# Side-chain substitutions in a minibinder for a Lactobacillus DUF806 family protein

Target sequence: MATPVSKIATYLKNNVDKLDPQIKKEHIYGMMISPNERTTTEPIILVTEMPGGHHTYGNNAPILTKGKIQITIYYPKNYREDMESLELSLKAFLLSKKITCYSDAGHVLTPDNQQITNTLKFNFIKEDI

Starting binder, 70 residues: MSDEEIFRRIMNEPGYRRIYEMMIEGGYTERQAKRVLVEMAKRGMKPTLETLNHYKTQALYMLADMEAQQ

The two are predicted to dock like this:
């Protein structure tokens, strides 16, 4: 059974032609960035489960099952391109598929290597994806 | 402590062992996974996917800097 992370990562990879051209298929990952990733010039798009570890069961509701994932964008060092355009295109595309952004962390600079990251969080109904 | 001794020690910790297993399934070779986890342990990083992915993005620039100096 494919996880929501795997499904959404694959969905993005298969629809890159509908996303901002800054997004490249080969830099989209689910759960783990490949050991073979080498880019220092293009954004990396990482789809993961929500941080904070696995919460024990807690939802026994059998009907519409809510899901959450996050997408972290790792921008290259000294990136000068239009990050907002990239992020808006992700949000708009996923929204058209009923996957709704509910949190945008904003651009956070990593002091040790001066990369910018942004973490976007999304809600969806598991049965719809 | 040698890298071999560090690796033996962290493989006795369930968090490191689980991340190691996930790395192998995710396409790391055993040598790659060992090297990365030993370096993370030296830096006191927690053995989680989040810290692994952050480490990976930082490692891209360390490797590029080394190659540019050749």
């Amino acid at each position: 059974m494919a996880t929501p992370v795997s499904k959404i990562a694959t969905y993005l990879k298969n629809n890159v032609d509908k996303l901002d051209p800054q997004i490249k298929k080969e830099h989209i990952y689910g759960m783990m960035i490949s050991p073979n990733e080498r880019t220092t010039t293009e954004p990396i798009i990482l789809v993961t489960e929500m941080p904070g570890g696995h919460h024990t069961y807690g939802n026994n509701a059998p009907i519409l099952t809510k899901g959450k994932i996050q997408i972290t964008i790792y921008y290259p060092k000294n990136y000068r391109e239009d990050m907002e355009s990239l992020e808006l295109s992700l949000k708009a595309f996923l929204l058209s598929k009923k996957i709704t952004c509910y949190s945008d962390a904003g651009h956070v600079l990593t002091p040790d290597n001066q990369q910018i990251t942004n973490t976007l969080k999304f809600n969806f109904i598991k049965e719809d994806i | 402590m040698s890298d071999e001794e560090i690796f033996r020690r962290i493989m006795n910790e369930p968090g490191y062992r689980r991340i190691y297993e996930m790395m192998i399934e995710g396409g790391y070779t055993e040598r790659q996974a060992k090297r990365v986890l030993v370096e993370m342990a030296k830096r006191g990083m927690k053995p989680t996917l989040e810290t692994l992915n952050h480490y990976k993005t930082q490692a891209l620039y360390m490797l590029a800097d080394m190659e540019a100096q050749q």

The site on this DUF806 family protein centres on a loop running from Met31 to Thr40. Nearby lie the target's strand residues Ile44, Leu46 and Tyr74, and further loops carrying Lys77, Asp112 and Gln115. The binder meets this surface mainly with helix 4, joined by Met23 from helix 2 and Tyr28 from a loop.

All structures and binding outcomes here are computed predictions rather than laboratory measurements. Each round is compared with the parent, the best design so far, which is initially the starting binder.

## Round 1: Y28F and Y61F

Together, Y28F and Y61F give a much poorer predicted binder. Each removes a hydroxyl and keeps the ring. The binder's Phe28 still rests on the target's Met32 and Pro35. On helix 4, Phe61 loses tyrosine's hydrogen bond to the target's Lys77 backbone and lies against Tyr74, Tyr75 and Pro76, while retaining Thr40 and Gln115. Either hydroxyl could matter, but the pair cannot tell us which.

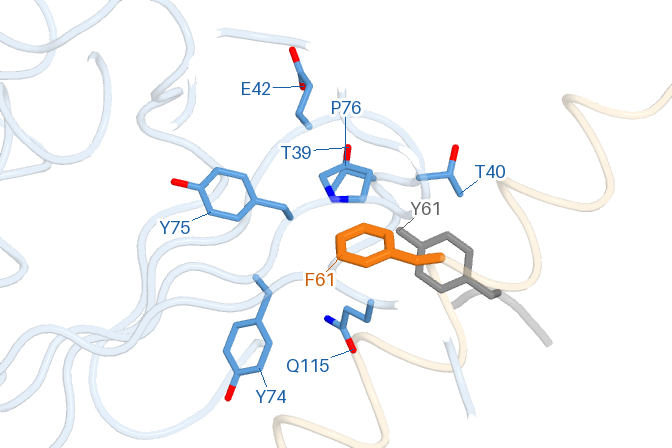
Y61F near the target's Thr40, Tyr74, Pro76 and Gln115, with the old side chain gray, the new one orange and target residues blue. In every panel, a dashed line is a polar contact in that particular model; the text follows the consensus of the predictions, so the two can differ.

## Round 2: L49I

L49I makes the design a poorer predicted binder. On helix 4, Leu49 lies against the target's Met32, whereas isoleucine touches Met31 instead. The two side chains are equal in size but branch at different carbons, which suggests that shape matters here as well as hydrophobicity.

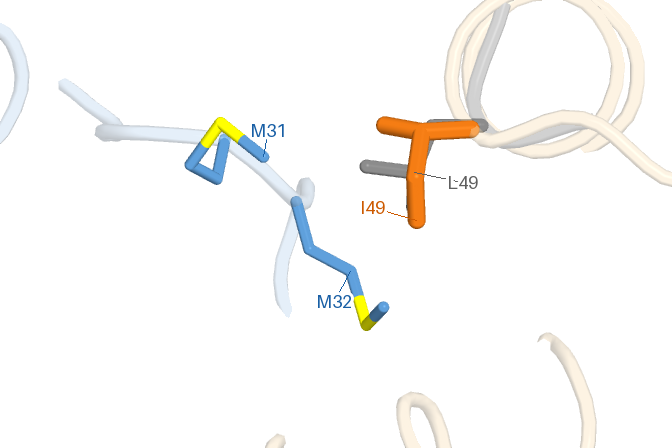
L49I beside the target's Met31 and Met32.

## Round 3: M22Y

With M22Y, the result is a poorer predicted binder. Both methionine and tyrosine at this helix 2 position only graze the target's Met32. The binder's neighbouring Met23, however, loses its contact with Met32, so the rigid ring may disturb local packing while adding nothing itself.

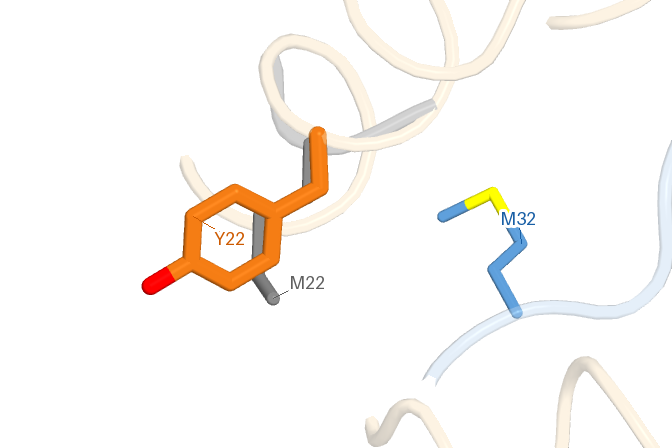
M22Y near the target's Met32.

## Round 4: M22F and L60Y

The combination of M22F and L60Y is a far poorer predicted binder. Phe22 remains at the fringe of the target's Met32. On helix 4, Leu60 sits against the target's Glu37 and Arg38, and tyrosine gives up both for Thr40. The ring may be too bulky for leucine's place along the loop, though either substitution could contribute.

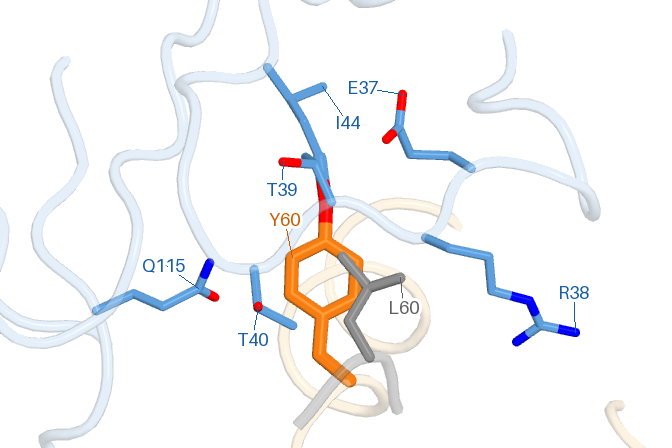
L60Y among the target's Glu37, Arg38 and Thr40.

## Round 5: L60E

On its own, L60E yields a poorer predicted binder. Glutamate keeps leucine's contacts with the target's Glu37 and Arg38 and even adds a salt bridge to Arg38. A plausible reading is that this position favors nonpolar packing: an ion pair may not repay the cost of stripping water from a charge and placing it near Glu37.

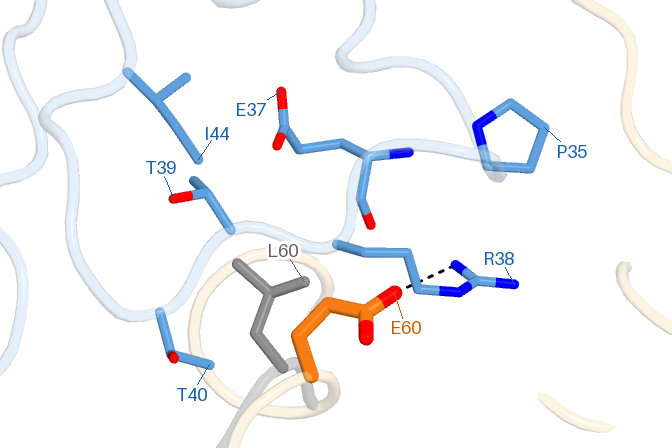
L60E beside the target's Glu37 and Arg38.

## Round 6: L60A and E67P

A poorer predicted binder comes from pairing L60A with E67P. The short Ala60 still touches the target's Arg38 but no longer reaches Glu37. Near the end of helix 4, Pro67 loses glutamate's salt bridge to Arg38 and finds no lasting partner. Reduced packing, the missing bridge and proline's tendency to break helices are all possible causes.

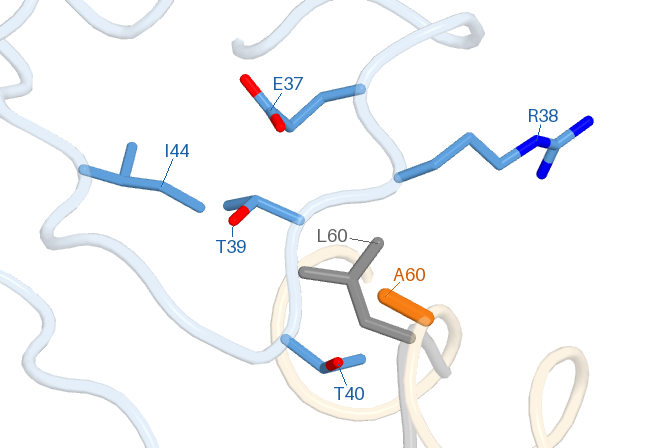
L60A near the target's Glu37, Arg38 and Thr40.

## Round 7: T57Q and Y61D

T57Q with Y61D produces a poorer predicted binder. The binder's residue 57, on helix 4, trades packing against the target's Tyr74 for a hydrogen bond to Gln115. Asp61 keeps none of tyrosine's contacts, perhaps because it is short and brings negative charge toward the target's Asp112. The binder's Lys56 and Leu60 also lose part of their hold on the loop.

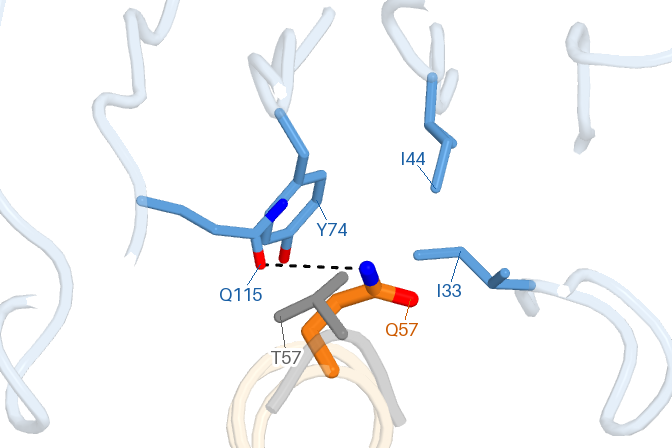
T57Q among the target's Ile33, Ile44, Tyr74 and Gln115.

## Round 8: M23Q

M23Q leaves a much poorer predicted binder. Glutamine on helix 2 still touches the target's Met32, and the binder's Tyr28 gains a hydrogen bond to the target's Ile33 backbone, so the contacts alone do not explain the drop. Chemistry offers a likely reason: a polar amide is a poor replacement for methionine in a hydrophobic cluster.

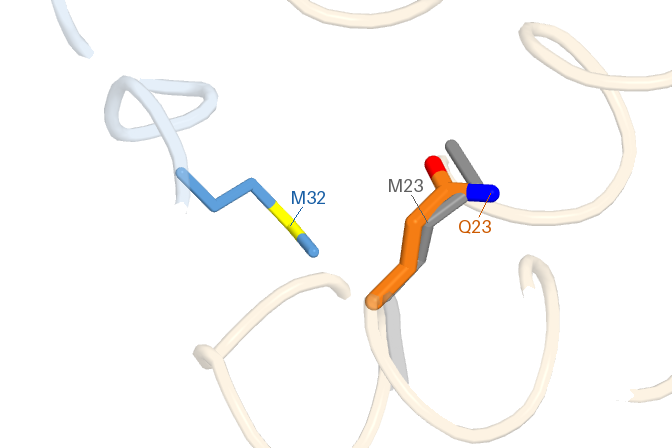
M23Q beside the target's Met32.

## Round 9: L49P

The L49P variant is a far poorer predicted binder. Proline loses leucine's contact with the target's Met32, and the binder shifts position. Its Met23 and Tyr28 also come away from Met32, and Tyr28 leaves Pro35. Proline lacks leucine's reach and constrains the backbone, either of which could unsettle the whole cluster.

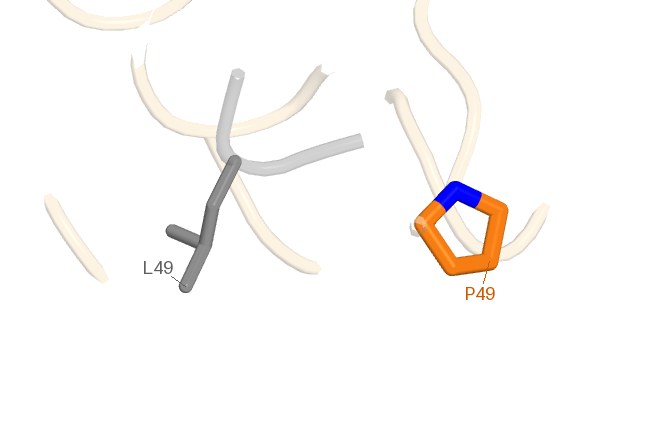
L49P, with the old binder laid onto the new pose and no target residue close enough to be drawn.

## Round 10: Y28K and L60R

Y28K and L60R together make a much poorer predicted binder. No reliable binding arrangement emerges, so there are no new contacts to interpret. In the parent, Tyr28 covers the target's Met32 and Pro35, while Leu60 lies along Glu37 and Arg38. Placing positive charges at both packing positions probably suits the surface badly, but their effects cannot be separated.

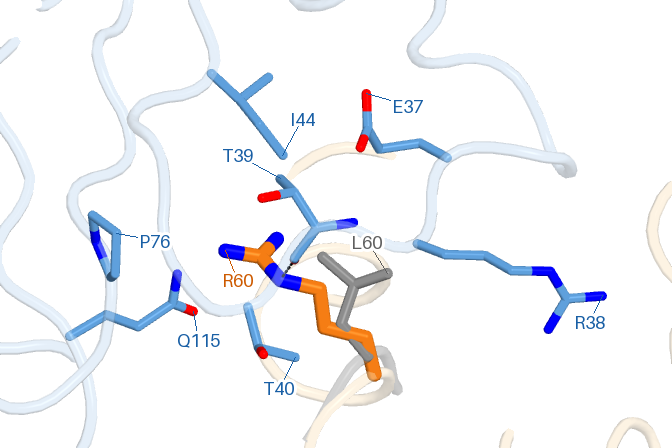
L60R near the target's Glu37, Arg38 and Thr40.

## Round 11: T57I and Y61R

Combining T57I with Y61R gives a better predicted binder, and this design becomes the parent. Ile57 keeps threonine's contact with the target's Tyr74 and adds Ile33, as suits a larger, nonpolar side chain. Arg61 leaves the target's Thr40 and Lys77, lying against Asn113 and Gln115 and hydrogen bonding to the latter.

Farther along helix 4, the binder's Leu63 and Ala64 settle against the target's Thr40, and its Asp65 forms a salt bridge with the target's Lys77. The gain may reflect this broader fit and cannot be assigned to either substitution alone.

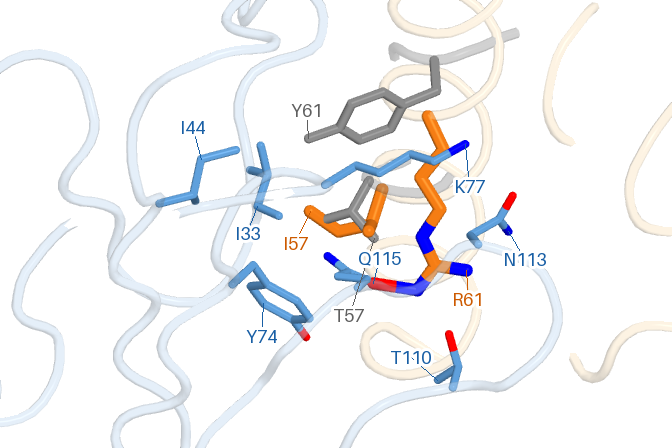
Y61R and T57I among the target's Ile33, Tyr74, Asn113 and Gln115.

## Round 12: N53I and R61H

N53I plus R61H is a far poorer predicted binder than the new parent. On helix 4, Asn53 hydrogen bonds to the target's backbone at Met31 and Ile33. Isoleucine's side chain cannot do this and keeps only the packing against Leu46. The binder's His61 preserves the hydrogen bond to the target's Gln115 and exchanges Asn113 for Gln114. Losing the backbone bonds looks the likelier cause, although it is not tested alone.

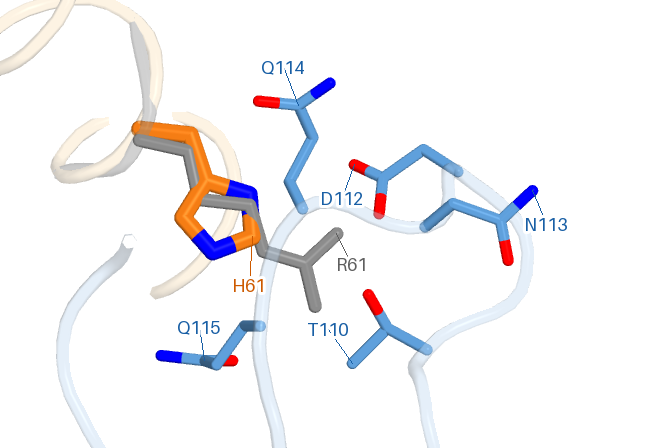
R61H near the target's Asn113, Gln114 and Gln115.

## Round 13: L49F

Introducing L49F results in a much poorer predicted binder. Phenylalanine touches the target's Met31 and Met32, as leucine does in this parent, but the binder's Met23 loses Met32. The ring may crowd the cluster. With isoleucine and proline also faring worse, the position appears to favor leucine's particular size and shape.

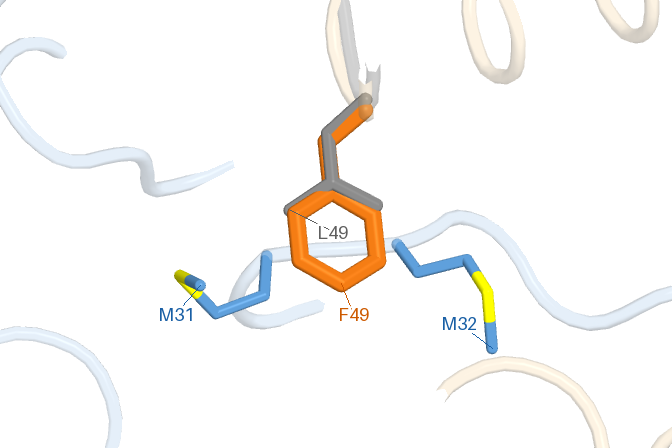
L49F beside the target's Met31 and Met32.

## Round 14: Y28V and L52N

With Y28V and L52N, the design becomes a far poorer predicted binder. Val28 loses the target's Met32 and Pro35 and only brushes Arg38, while Asn52 on helix 4 abandons leucine's contact with Met32. The binder moves, and its Met23 and Leu49 leave Met32 too. Shrinking one hydrophobic side chain and making another polar seems to dismantle the cluster, despite new contacts elsewhere.

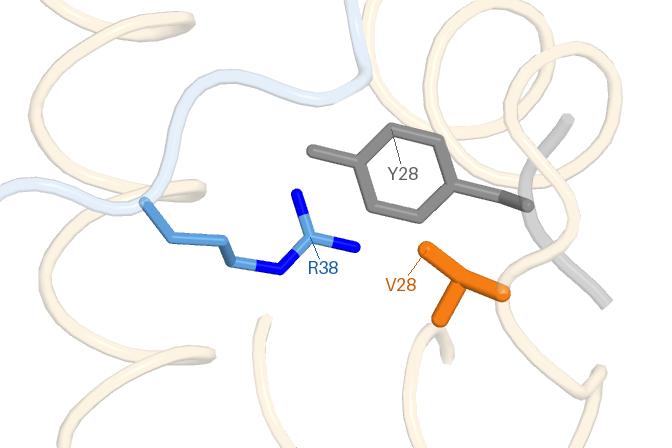
Y28V near the target's Arg38, with the old binder laid onto the new pose.

## Round 15: K56E and D65E

A much poorer predicted binder follows from K56E and D65E. On helix 4, Lys56 lies along the target's Ile33, Pro35 and Glu37 and hydrogen bonds to the backbone of the last two. Glutamate loses all of this, as expected for a group that cannot donate to backbone carbonyls. The binder's Glu65 retains the salt bridge to the target's Lys77, making K56E the more probable cause.

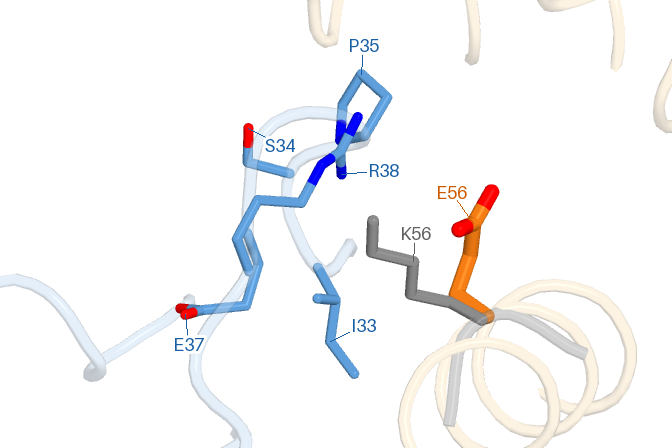
K56E beside the target's Ile33, Pro35, Glu37 and Arg38.

## Round 16: E67R

E67R is a better predicted binder and is carried forward as the parent. In the preceding parent, Glu67 hydrogen bonds to the target's Thr40. Arginine keeps such a bond, packs against Thr40 and adds a hydrogen bond to the Arg38 backbone, while the binder's Leu63 regains contact with Arg38. These gains apparently outweigh having two positive side chains close together.

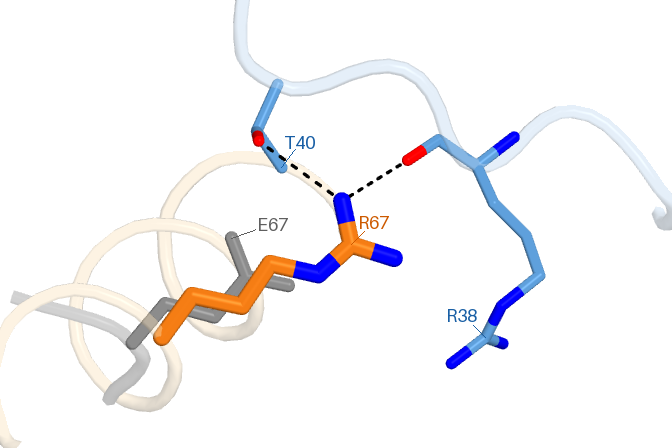
E67R beside the target's Arg38 and Thr40.

## Round 17: I57L and R67Y

Changing to I57L and R67Y gives a poorer predicted binder. Leu57 touches the target's Ile33 and Tyr74, just as isoleucine does. Tyr67 still rests on the target's Thr40 but loses both of arginine's hydrogen bonds, and the binder's Leu63 leaves Arg38. The missing bonds are a reasonable explanation, though the altered shape at position 57 may also count.

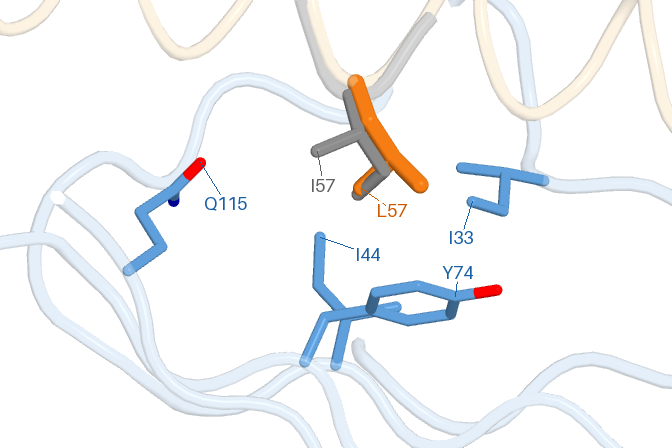
I57L among the target's Ile33, Ile44, Tyr74 and Gln115.

## The final design

The best design comes from round 16 and carries T57I, Y61R and E67R. It is a better predicted binder than the starting design, and its interface is modelled with confidence.

Final sequence: MSDEEIFRRIMNEPGYRRIYEMMIEGGYTERQAKRVLVEMAKRGMKPTLETLNHYKIQALRMLADMRAQQ

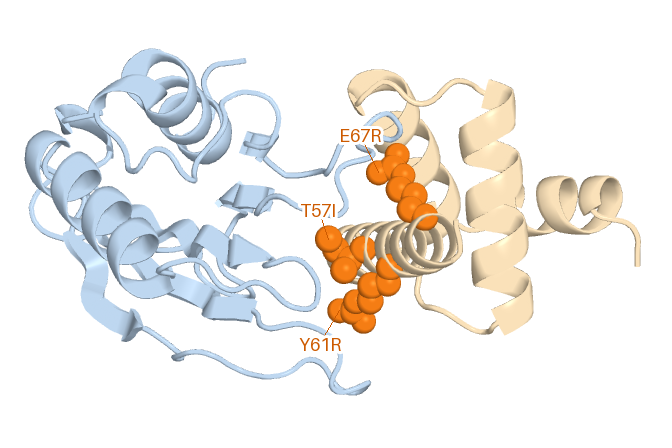
The whole final complex, with the target pale blue, the binder pale orange and side chains that differ from the start shown as orange spheres.

## What this target wants from a binder

The predictions favor a closely fitted hydrophobic cluster around the target's Met31, Met32 and Pro35, supplied by the binder's Met23, Tyr28, Leu49 and Leu52. They also favor side chains that hydrogen bond to the loop's backbone: the binder's Asn53 at Met31 and Ile33, Lys56 at Pro35 and Glu37, and Arg67 at Arg38.

Along helix 4, the preferred design has medium-sized nonpolar residues: Ile57 against the target's Ile33 and Tyr74, and Leu60 against Glu37 and Arg38. Charged partners complete the surface, with the binder's Arg61 forming a salt bridge to the target's Asp112 in the final model, and its Asp65 pairing with the target's Lys77. Of these positions, only 23, 49, 60 and 67 are tested singly, so the other preferences are less certain.

In the binder, the predictions argue against aromatic rings at 22 or 49, proline or isoleucine at 49, polar replacements in the hydrophobic cluster, charge at 60, and removing the hydrogen bond donors at 53, 56 or 67.